Nanobody design against a Roadblock/LAMTOR2 domain protein

The target is a Roadblock/LAMTOR2 domain-containing protein from Neorhodopirellula pilleata.

Target sequence: MTSLRPKNDAENLGAEEVVRRATAEFGFVQCDNDRGVRYAAKDLAQRSDMTHEAKDQAMVPLMDAVEMIVGNDRRSDKHFLKCVVIPNGPIHVLYLYNSHETQTRALLERLANVLGYFISSE

Starting nanobody, numbered sequentially along the chain: QVQLQESGGGLVQAGGSLRLSCTASGRTDSIKVMGWFRQAPGKDREFVAAIYWTFDVSDNAGSVKGRFTISRDNAKNTVYLQMNSLKPEDTAVYYCAANNGYARYTAKYYNYWGQGTQVTVSS

This is the structural model for those sequences.
């Protein structure tokens, strides 16, 4: 699984700040809060290392999660990076479109750079 | 200001199925989560299943995963609990509950409760 994260978890950004920096760098990003929250809620539900009380408490900040699409959406057909921004957590990369992977990788590296994050492939 | 009405309970043989319904009325526009809890005699109330009202993310208690499915029909302000492969240990009063917040699992965060419907599974 590919993700973006800071060297230190205390340096994780809130979802609004991630989107703000991405928008400044790329000029345009598409965001979907409902899809982001849906991803985060499913991911949280699958955790076996948390009590139900802890999961209920953890859900409140996750309501700011977003699915974000970065890339050129004008006439370009496959130059997009789709990810989920977990508030104060990692960014989960969902898609790297295969017909233009080199161009999608460049988007990922630009996003990592403006956030001060590194790309992790675990 | 929100009323919840369960239906669909009854007596069923082990291995059978039941479908519970819960219809919400009143000021339902603030509901974010609907869920089912159950309480067997002499036991604490336990989480069974919950679903977000505005998007289709749900979860079930481990003891009922693969057997019970929660679903919603927002047009009818109704949530359903499809219970398959019923076992005698599923015997309990089943309560519908609604929550104006984001909690799904913990009963104390649910604001509104139905009167309960009895499910009895005979061997």
């Amino acid at each position: 699984m590919t993700s973006l994260r800071p060297k230190n978890d205390a340096e994780n950004l809130g979802a609004e700040e991630v989107v703000r920096r991405a928008t400044a760098e790329f000029g345009f990003v598409q965001c979907d809060n409902d899809r982001g929250v849906r991803y985060a809620a499913k991911d949280l539900a699958q955790r076996s290392d948390m009590t139900h009380e802890a999961k209920d408490q953890a859900m409140v900040p996750l309501m700011d999660a977003v699915e974000m699409i970065v890339g050129n959406d004008r006439r370009s057909d496959k130059h997009f990076l789709k990810c989920v921004v977990i508030p104060n957590g990692p960014i989960h990369v969902l898609y790297l479109y295969n017909s233009h992977e080199t161009q999608t990788r460049a988007l990922l590296e630009r996003l990592a750079n403006v956030l001060g994050y590194f790309i992790s492939s675990e | 200001q929100v009323q919840l009405q369960e239906s669909g309970g009854g007596l069923v043989q082990a291995g059978g199925s039941l479908r519970l319904s819960c219809t919400a009325s009143g000021r339902t526009d603030s509901i974010k989560v609907m869920g089912w809890f159950r309480q067997a005699p002499g036991k604490d109330r336990e989480f069974v299943a919950a679903i977000y009202w505005t998007f289709d993310v749900s979860d079930n208690a481990g003891s009922v995963k693969g057997r019970f499915t929660i679903s919603r029909d927002n047009a009818k302000n109704t949530v359903y609990l499809q219970m398959n492969s019923l076992k005698p240990e599923d015997t309990a009063v089943y309560y519908c509950a609604a929550n104006n917040g984001y909690a799904r699992y913990t009963a104390k965060y649910y604001n509104y409760w139905g009167q309960g419907t009895q499910v009895t599974v005979s061997s």

All structures and binding outcomes here are computed predictions, and none comes from an experiment.

We begin with Y52K/F55R/Y105L/Y109R. In the binder's CDR2, Tyr52 rests against target Ala41 and Met59, and Phe55 against Val37 and Arg38. In CDR3, Tyr105 lies against target His52, Lys55 and Asp56, with a backbone hydrogen bond to Asp56, while Tyr109 grazes Glu53, Asp56 and Gln57. The result is a large predicted loss, and the variant cannot be placed reliably. Stripping away aromatic rings while adding positive charge near target Arg38 probably hurts, though no one edit can be blamed.

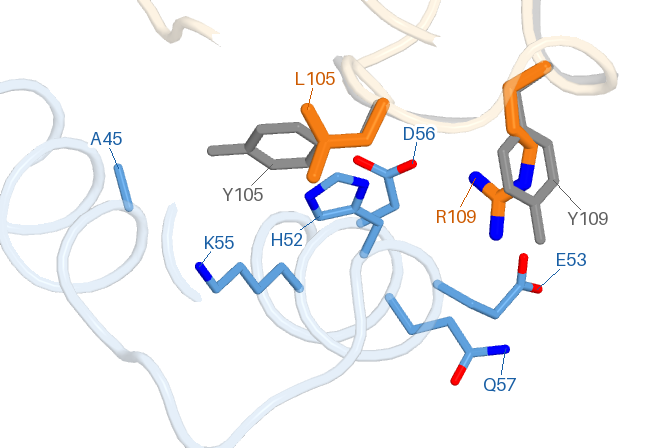
Y105L/Y109R laid onto the parent pose near target His52, Lys55, Asp56 and Gln57, with old side chains in gray, new ones in orange and target residues in blue. Here and below, any dashes link polar atoms that lie close in one sampled model; some don't hold up in repeat predictions, and the text doesn't count them.

The next variant is Y52F/D56V/Y102L/R104K. Besides Tyr52, it changes the binder's own Asp56, which brushes target Arg38; Tyr102, which touches target Met63; and Arg104, which hydrogen-bonds to the backbone of target Ala41 and, through its own backbone, to target Asp56. This combination underperforms in silico, and its pose is uncertain. Even conservative swaps alter side-chain reach and hydrogen bonding, but their effects cannot be separated here.

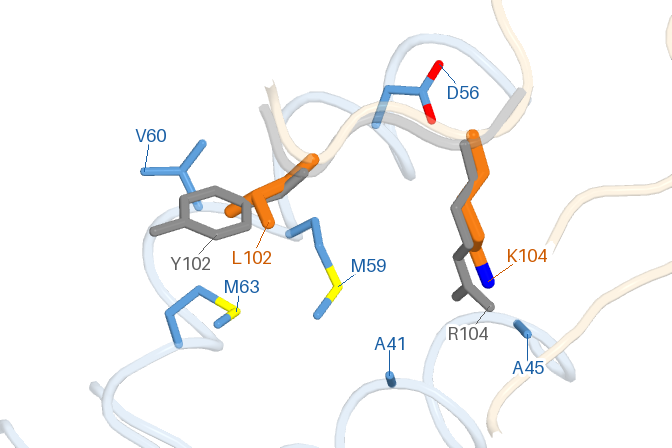
Y102L/R104K near target Ala41, Asp56, Met59 and Met63.

V57G/A103S/R104W/Y105H changes binder Arg104 and Tyr105 along with Val57, which sits against target Arg38, Ala41 and Lys42, and Ala103, which meets target Asp56. By the model, the variant is far less likely to bind. No dependable pose emerges. Glycine gives up the valine's packing while tryptophan and histidine reshape the CDR3 contact surface, and any of these could contribute.

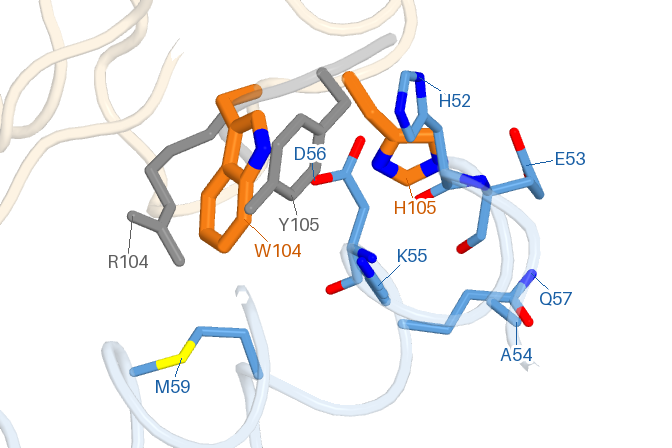
R104W/Y105H laid onto the parent pose near target His52, Lys55, Asp56 and Met59.

D29S/T54S/N99S/N100L spans all three CDRs, at binder residues that have no consistent contact with the target. Predicted binding is essentially unchanged, and the parent sequence stays. The replacements make no lasting contacts either, which probably explains the tolerance.

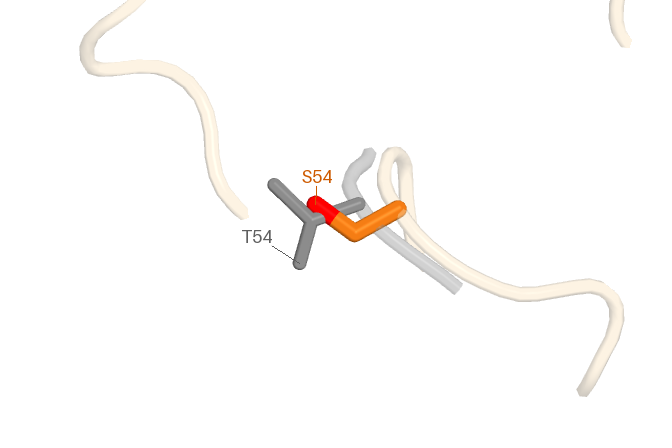
T54S, with no target residue near enough to draw.

R104M replaces the binder arginine that hydrogen-bonds to target Ala41 and Asp56. The edit is predicted to boost binding, and the variant becomes the parent sequence. Met104 keeps the backbone bond to Asp56 but loses the bond to Ala41, which binder Phe55 now touches. A salt bridge between binder Lys108 and target Glu53 also disappears. A flexible, uncharged side chain may suit the nonpolar surface near target Ala41 and Ala45, since it avoids the cost of pulling a charge out of water. A design can evidently improve in the model while giving up polar contacts.

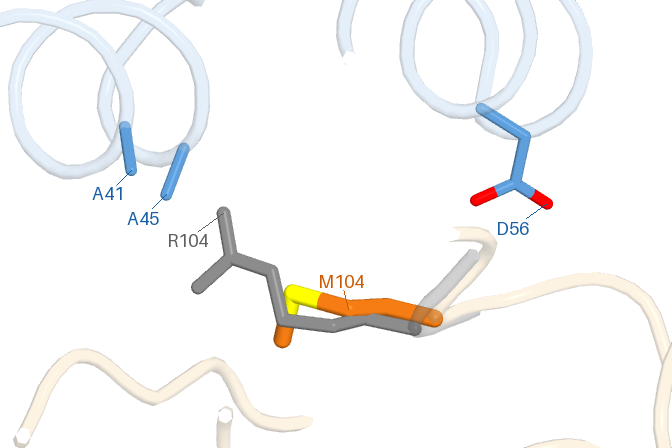
R104M beside target Ala41, Ala45 and Asp56.

T54S on its own removes a methyl group from a CDR2 residue with no stable target contact. The variant performs about like its parent in silico and is not kept. Ser54 also stays clear of the target, so the methyl group seems to matter little.

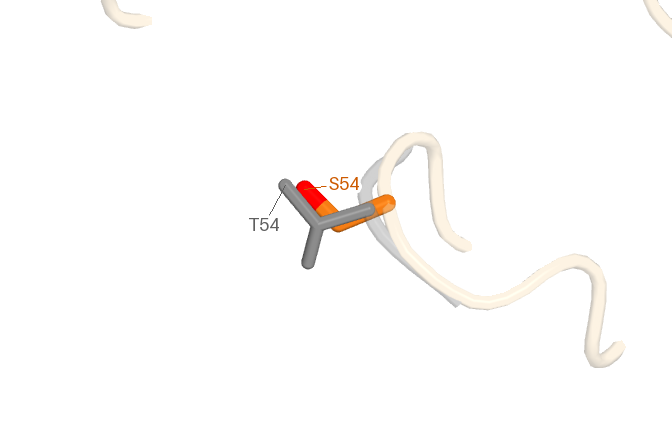
T54S in close-up, with no target residue in drawing range.

A103Y puts a large ring in place of the binder alanine that touches target Asp56. The model finds binding about equally likely, so the alanine stays. Tyr103 still contacts only Asp56. The position apparently has room for bulk, but the ring finds no new partner.

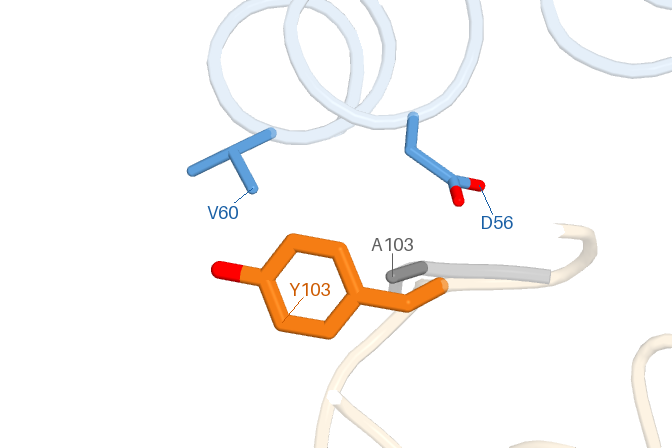
A103Y next to target Asp56 and Val60.

V57Y enlarges the CDR2 valine that lies against target Arg38, Ala41 and Lys42. This gives a predicted gain, and the edit joins R104M in the parent sequence. The pose shifts, with Tyr57 resting against target Ala45 and hydrogen-bonding to its backbone. Binder Phe55 trades target Val37 for Lys42, and binder Tyr102 picks up Val37 and Arg38. Meanwhile binder Tyr52 leaves target Met59, and binder Asp59 leaves Ala45. Tyrosine's length and hydroxyl probably offer an anchor that valine cannot, although the rearranged neighbors may share the credit.

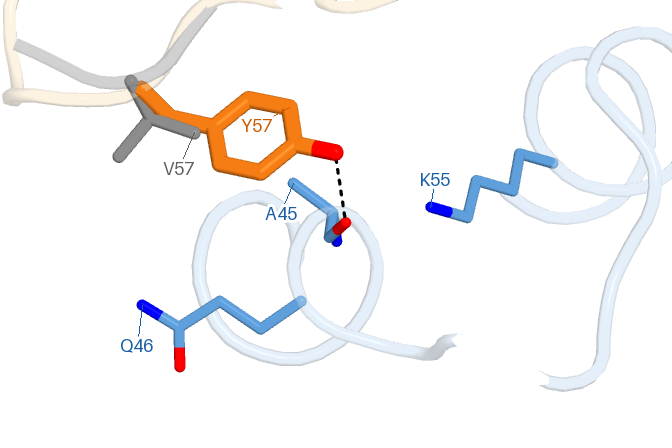
V57Y near target Ala45, Gln46 and Lys55, with the old binder laid onto the new pose.

A103R brings a long, positive side chain to the binder position beside target Asp56. The predicted stability of the complex holds about level, and the edit is not kept. Arg103 touches Asp56 and reaches target Met59, but no salt bridge appears. Placing opposite charges close together does not guarantee that they pair.

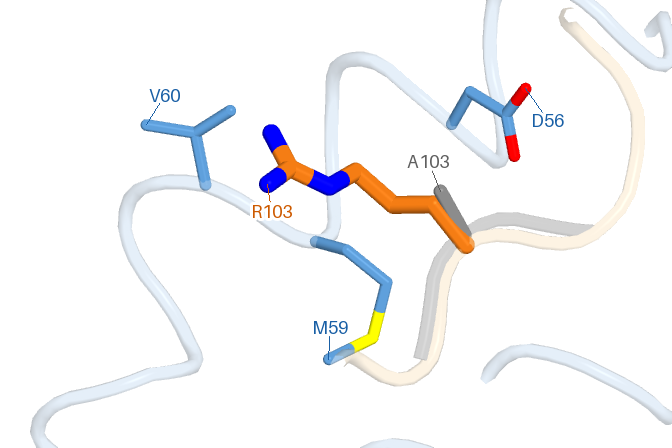
A103R alongside target Asp56, Met59 and Val60.

T106A changes a CDR3 threonine that hydrogen-bonds to target Asp56 through both its backbone and its side chain. There is no clear predicted gain or loss, and the parent sequence stands. Ala106 retains the backbone bond, and binder Tyr52 gains contact with target Ala45. The hydroxyl's bond appears dispensable, perhaps because water can satisfy the aspartate just as well.

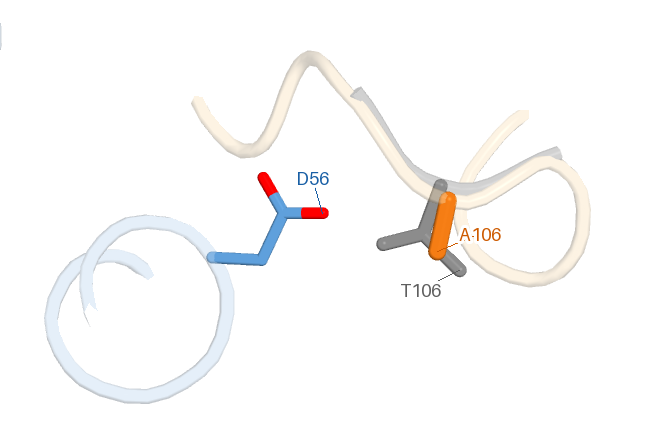
T106A beside target Asp56.

Y105A removes the binder ring that lies across target His52, Lys55 and Asp56. It is predicted to destabilize the complex severely. Ala105 keeps the backbone bond to Asp56 and still touches His52, but the packing against Lys55 and Asp56 is gone. New contacts from binder Tyr52 to target Ala45, Asp59 to His52 and Thr106 to Asp56 do not compensate. Unlike at position 106, the side chain itself seems essential, probably because it covers a broad patch of the target helix.

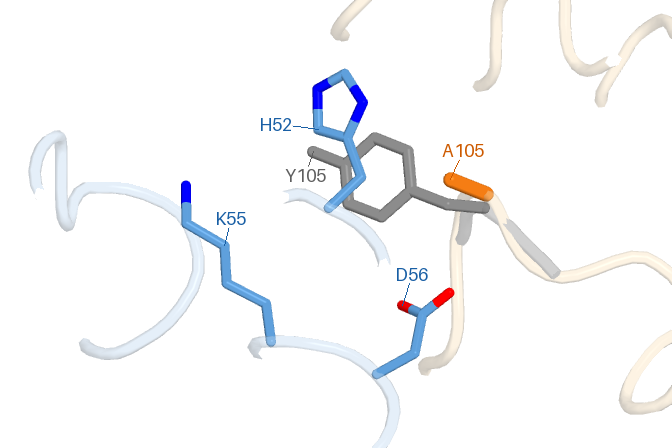
Y105A with target His52, Lys55 and Asp56.

Y57D/D59E/Y105D/T106W alters both contacting loops. In the parent sequence, Tyr57 holds target Ala45, Asp59 hydrogen-bonds to target His52, and Tyr105 and Thr106 both bond to target Asp56. The variant badly underperforms in silico and has no trustworthy pose. Losing the Tyr105 ring could be enough to explain this, and an aspartate there may also repel target Asp56.

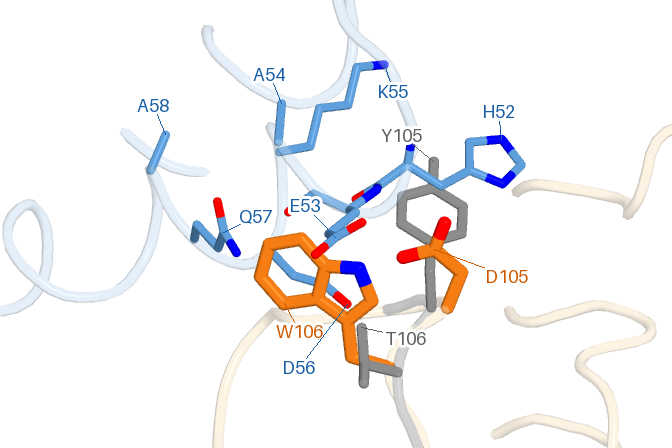
Y105D/T106W laid onto the parent pose near target His52, Glu53, Lys55 and Asp56.

Y105T offers a small, branched side chain in place of the binder tyrosine that covers target His52, Lys55 and Asp56. Predicted binding falls sharply, and the model cannot settle on a placement. Threonine has a hydroxyl too, but it probably lacks the reach and flat surface needed here.

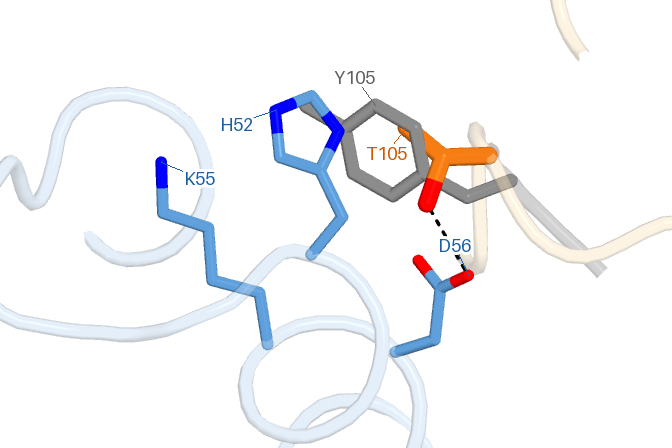
Y105T near target His52, Lys55 and Asp56.

N100R/G101N/A103R/T106N lies entirely within CDR3. Binder Asn100 and Gly101 have no persistent target contacts, Ala103 touches target Asp56, and Thr106 hydrogen-bonds to it. The set is predicted to stabilize the complex, and all four edits enter the parent sequence. Arg100 grazes target Met63, Asn101 grazes Met59 and Met63, and Arg103 spreads over Asp56, Met59 and Val60. Asn106 keeps only the backbone bond to Asp56. Elsewhere, binder Tyr52 meets target Ala45 and binder Tyr109 gains a hydrogen bond to Gln57. Wider coverage of the target's nonpolar patch is a plausible reason, but A103R alone was neutral, so the credit belongs to the combination.

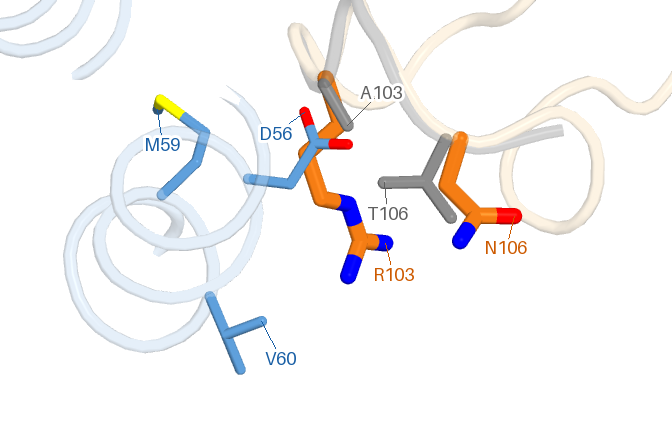
A103R/T106N near target Asp56, Met59 and Val60.

Y57V restores the original valine at a binder position where tyrosine now lies against target Ala45 and hydrogen-bonds to both its backbone and Lys55. The variant is less likely to bind, by the model. The pose shifts again, and Val57 returns to target Ala41 and Lys42. Binder Tyr52 moves from target Ala45 to Ala41 and Met59, Phe55 exchanges Lys42 for Val37, and Asp59 loses its bond to His52. The reversal supports the idea that Tyr57 holds CDR2 in a more favorable arrangement.

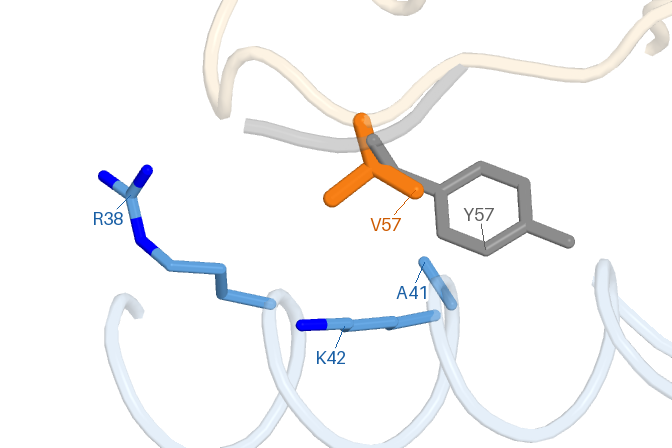
Y57V near target Arg38, Ala41 and Lys42, with the old binder laid onto the new pose.

Y105T is now made in the revised CDR3, where Tyr105 still lies against target His52, Lys55 and Asp56. A large predicted loss follows, again without a reliable pose. The loop's added contacts apparently cannot stand in for the ring.

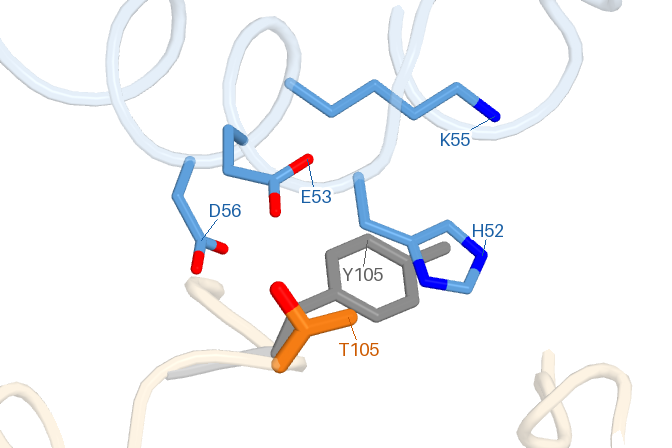
Y105T laid onto the parent pose near target His52, Glu53, Lys55 and Asp56.

Y105H swaps that same tyrosine, with the same target partners, for a smaller aromatic residue. The edit is predicted to diminish binding greatly, and the placement becomes uncertain. A ring as such is evidently not enough. Histidine is shorter and more polar, and probably covers this patch poorly.

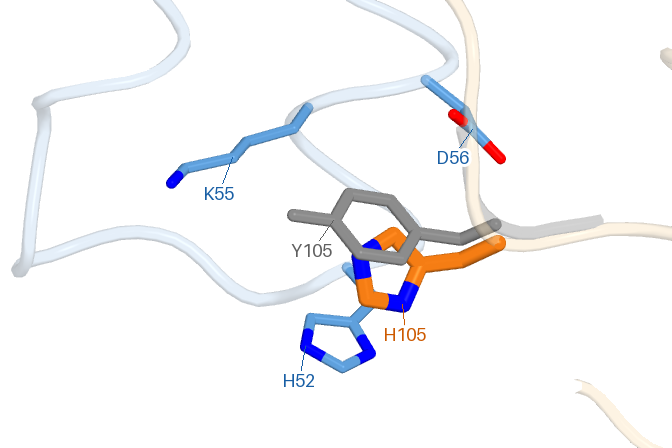
Y105H laid onto the parent pose near target His52, Lys55 and Asp56.

Y52F/R100I/Y105L/Y109L makes four binder positions more hydrophobic. Tyr52 touches target Ala45, Arg100 brushes Met63, Tyr105 holds its usual patch, and Tyr109 contacts Asp56 and hydrogen-bonds to Gln57. The variant falls far below its parent in silico, with no credible pose. Leucine can neither bond to Gln57 through its side chain nor supply a flat ring at position 105. The latter is the stronger suspect, given the single edits there, but this variant does not isolate it.

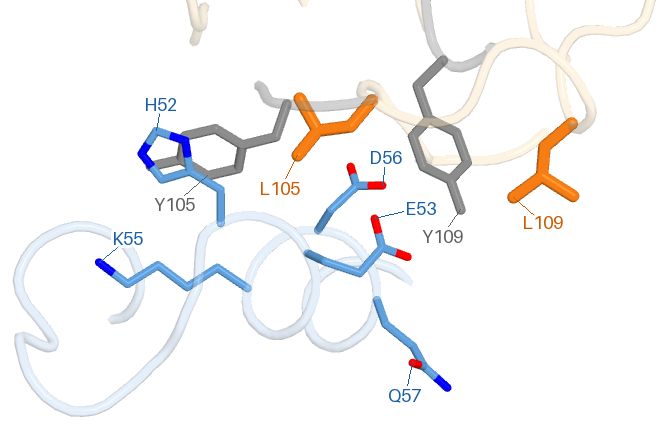
Y105L/Y109L near target His52, Lys55, Asp56 and Gln57.

The best design overall carries V57Y/N100R/G101N/A103R/R104M/T106N. It shows a large predicted gain over the starting nanobody, and its modelled interface is moderately confident.

Best sequence: QVQLQESGGGLVQAGGSLRLSCTASGRTDSIKVMGWFRQAPGKDREFVAAIYWTFDYSDNAGSVKGRFTISRDNAKNTVYLQMNSLKPEDTAVYYCAANRNYRMYNAKYYNYWGQGTQVTVSS

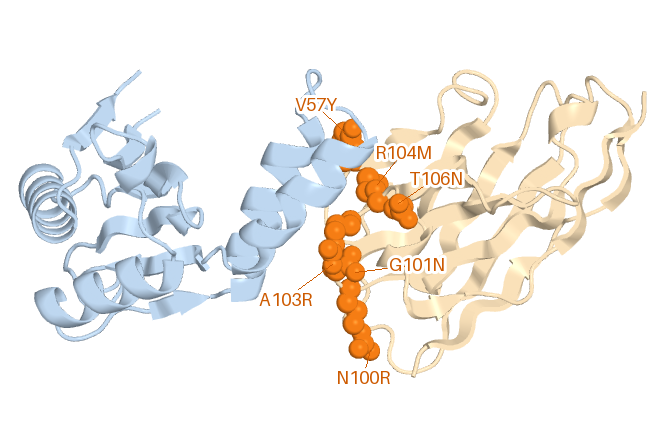
The whole final complex, with the target in pale blue, the binder in pale orange and side chains that differ from the start as orange spheres.

For this helical target surface, the predictions favor a binder whose CDR3 surrounds target Asp56, with backbone hydrogen bonds from positions 104, 105 and 106. Position 105 should be tyrosine, lying across target His52, Lys55 and Asp56. Alanine, threonine and histidine each bring a large predicted loss, and the other large aromatics are untested. Position 104 does better with uncharged methionine than with arginine, while 103 and 106 accept several kinds of side chain. Binder Tyr102 and Arg103 together cover the nonpolar target residues Val37, Ala41, Met59, Val60 and Met63, and Tyr109 bonds to Gln57.

In CDR2, the predictions favor tyrosine over valine at 57, where it reaches target Ala45 and Lys55. Around it, binder Tyr52 touches target Ala45, Phe55 lies against Arg38, Ala41 and Lys42, and Asp59 bonds to His52, though these residues are never changed singly. Edits away from the contact surface offer little on their own. The changes to avoid are shrinking Tyr105 or Tyr57 and replacing several contacting aromatic residues at once.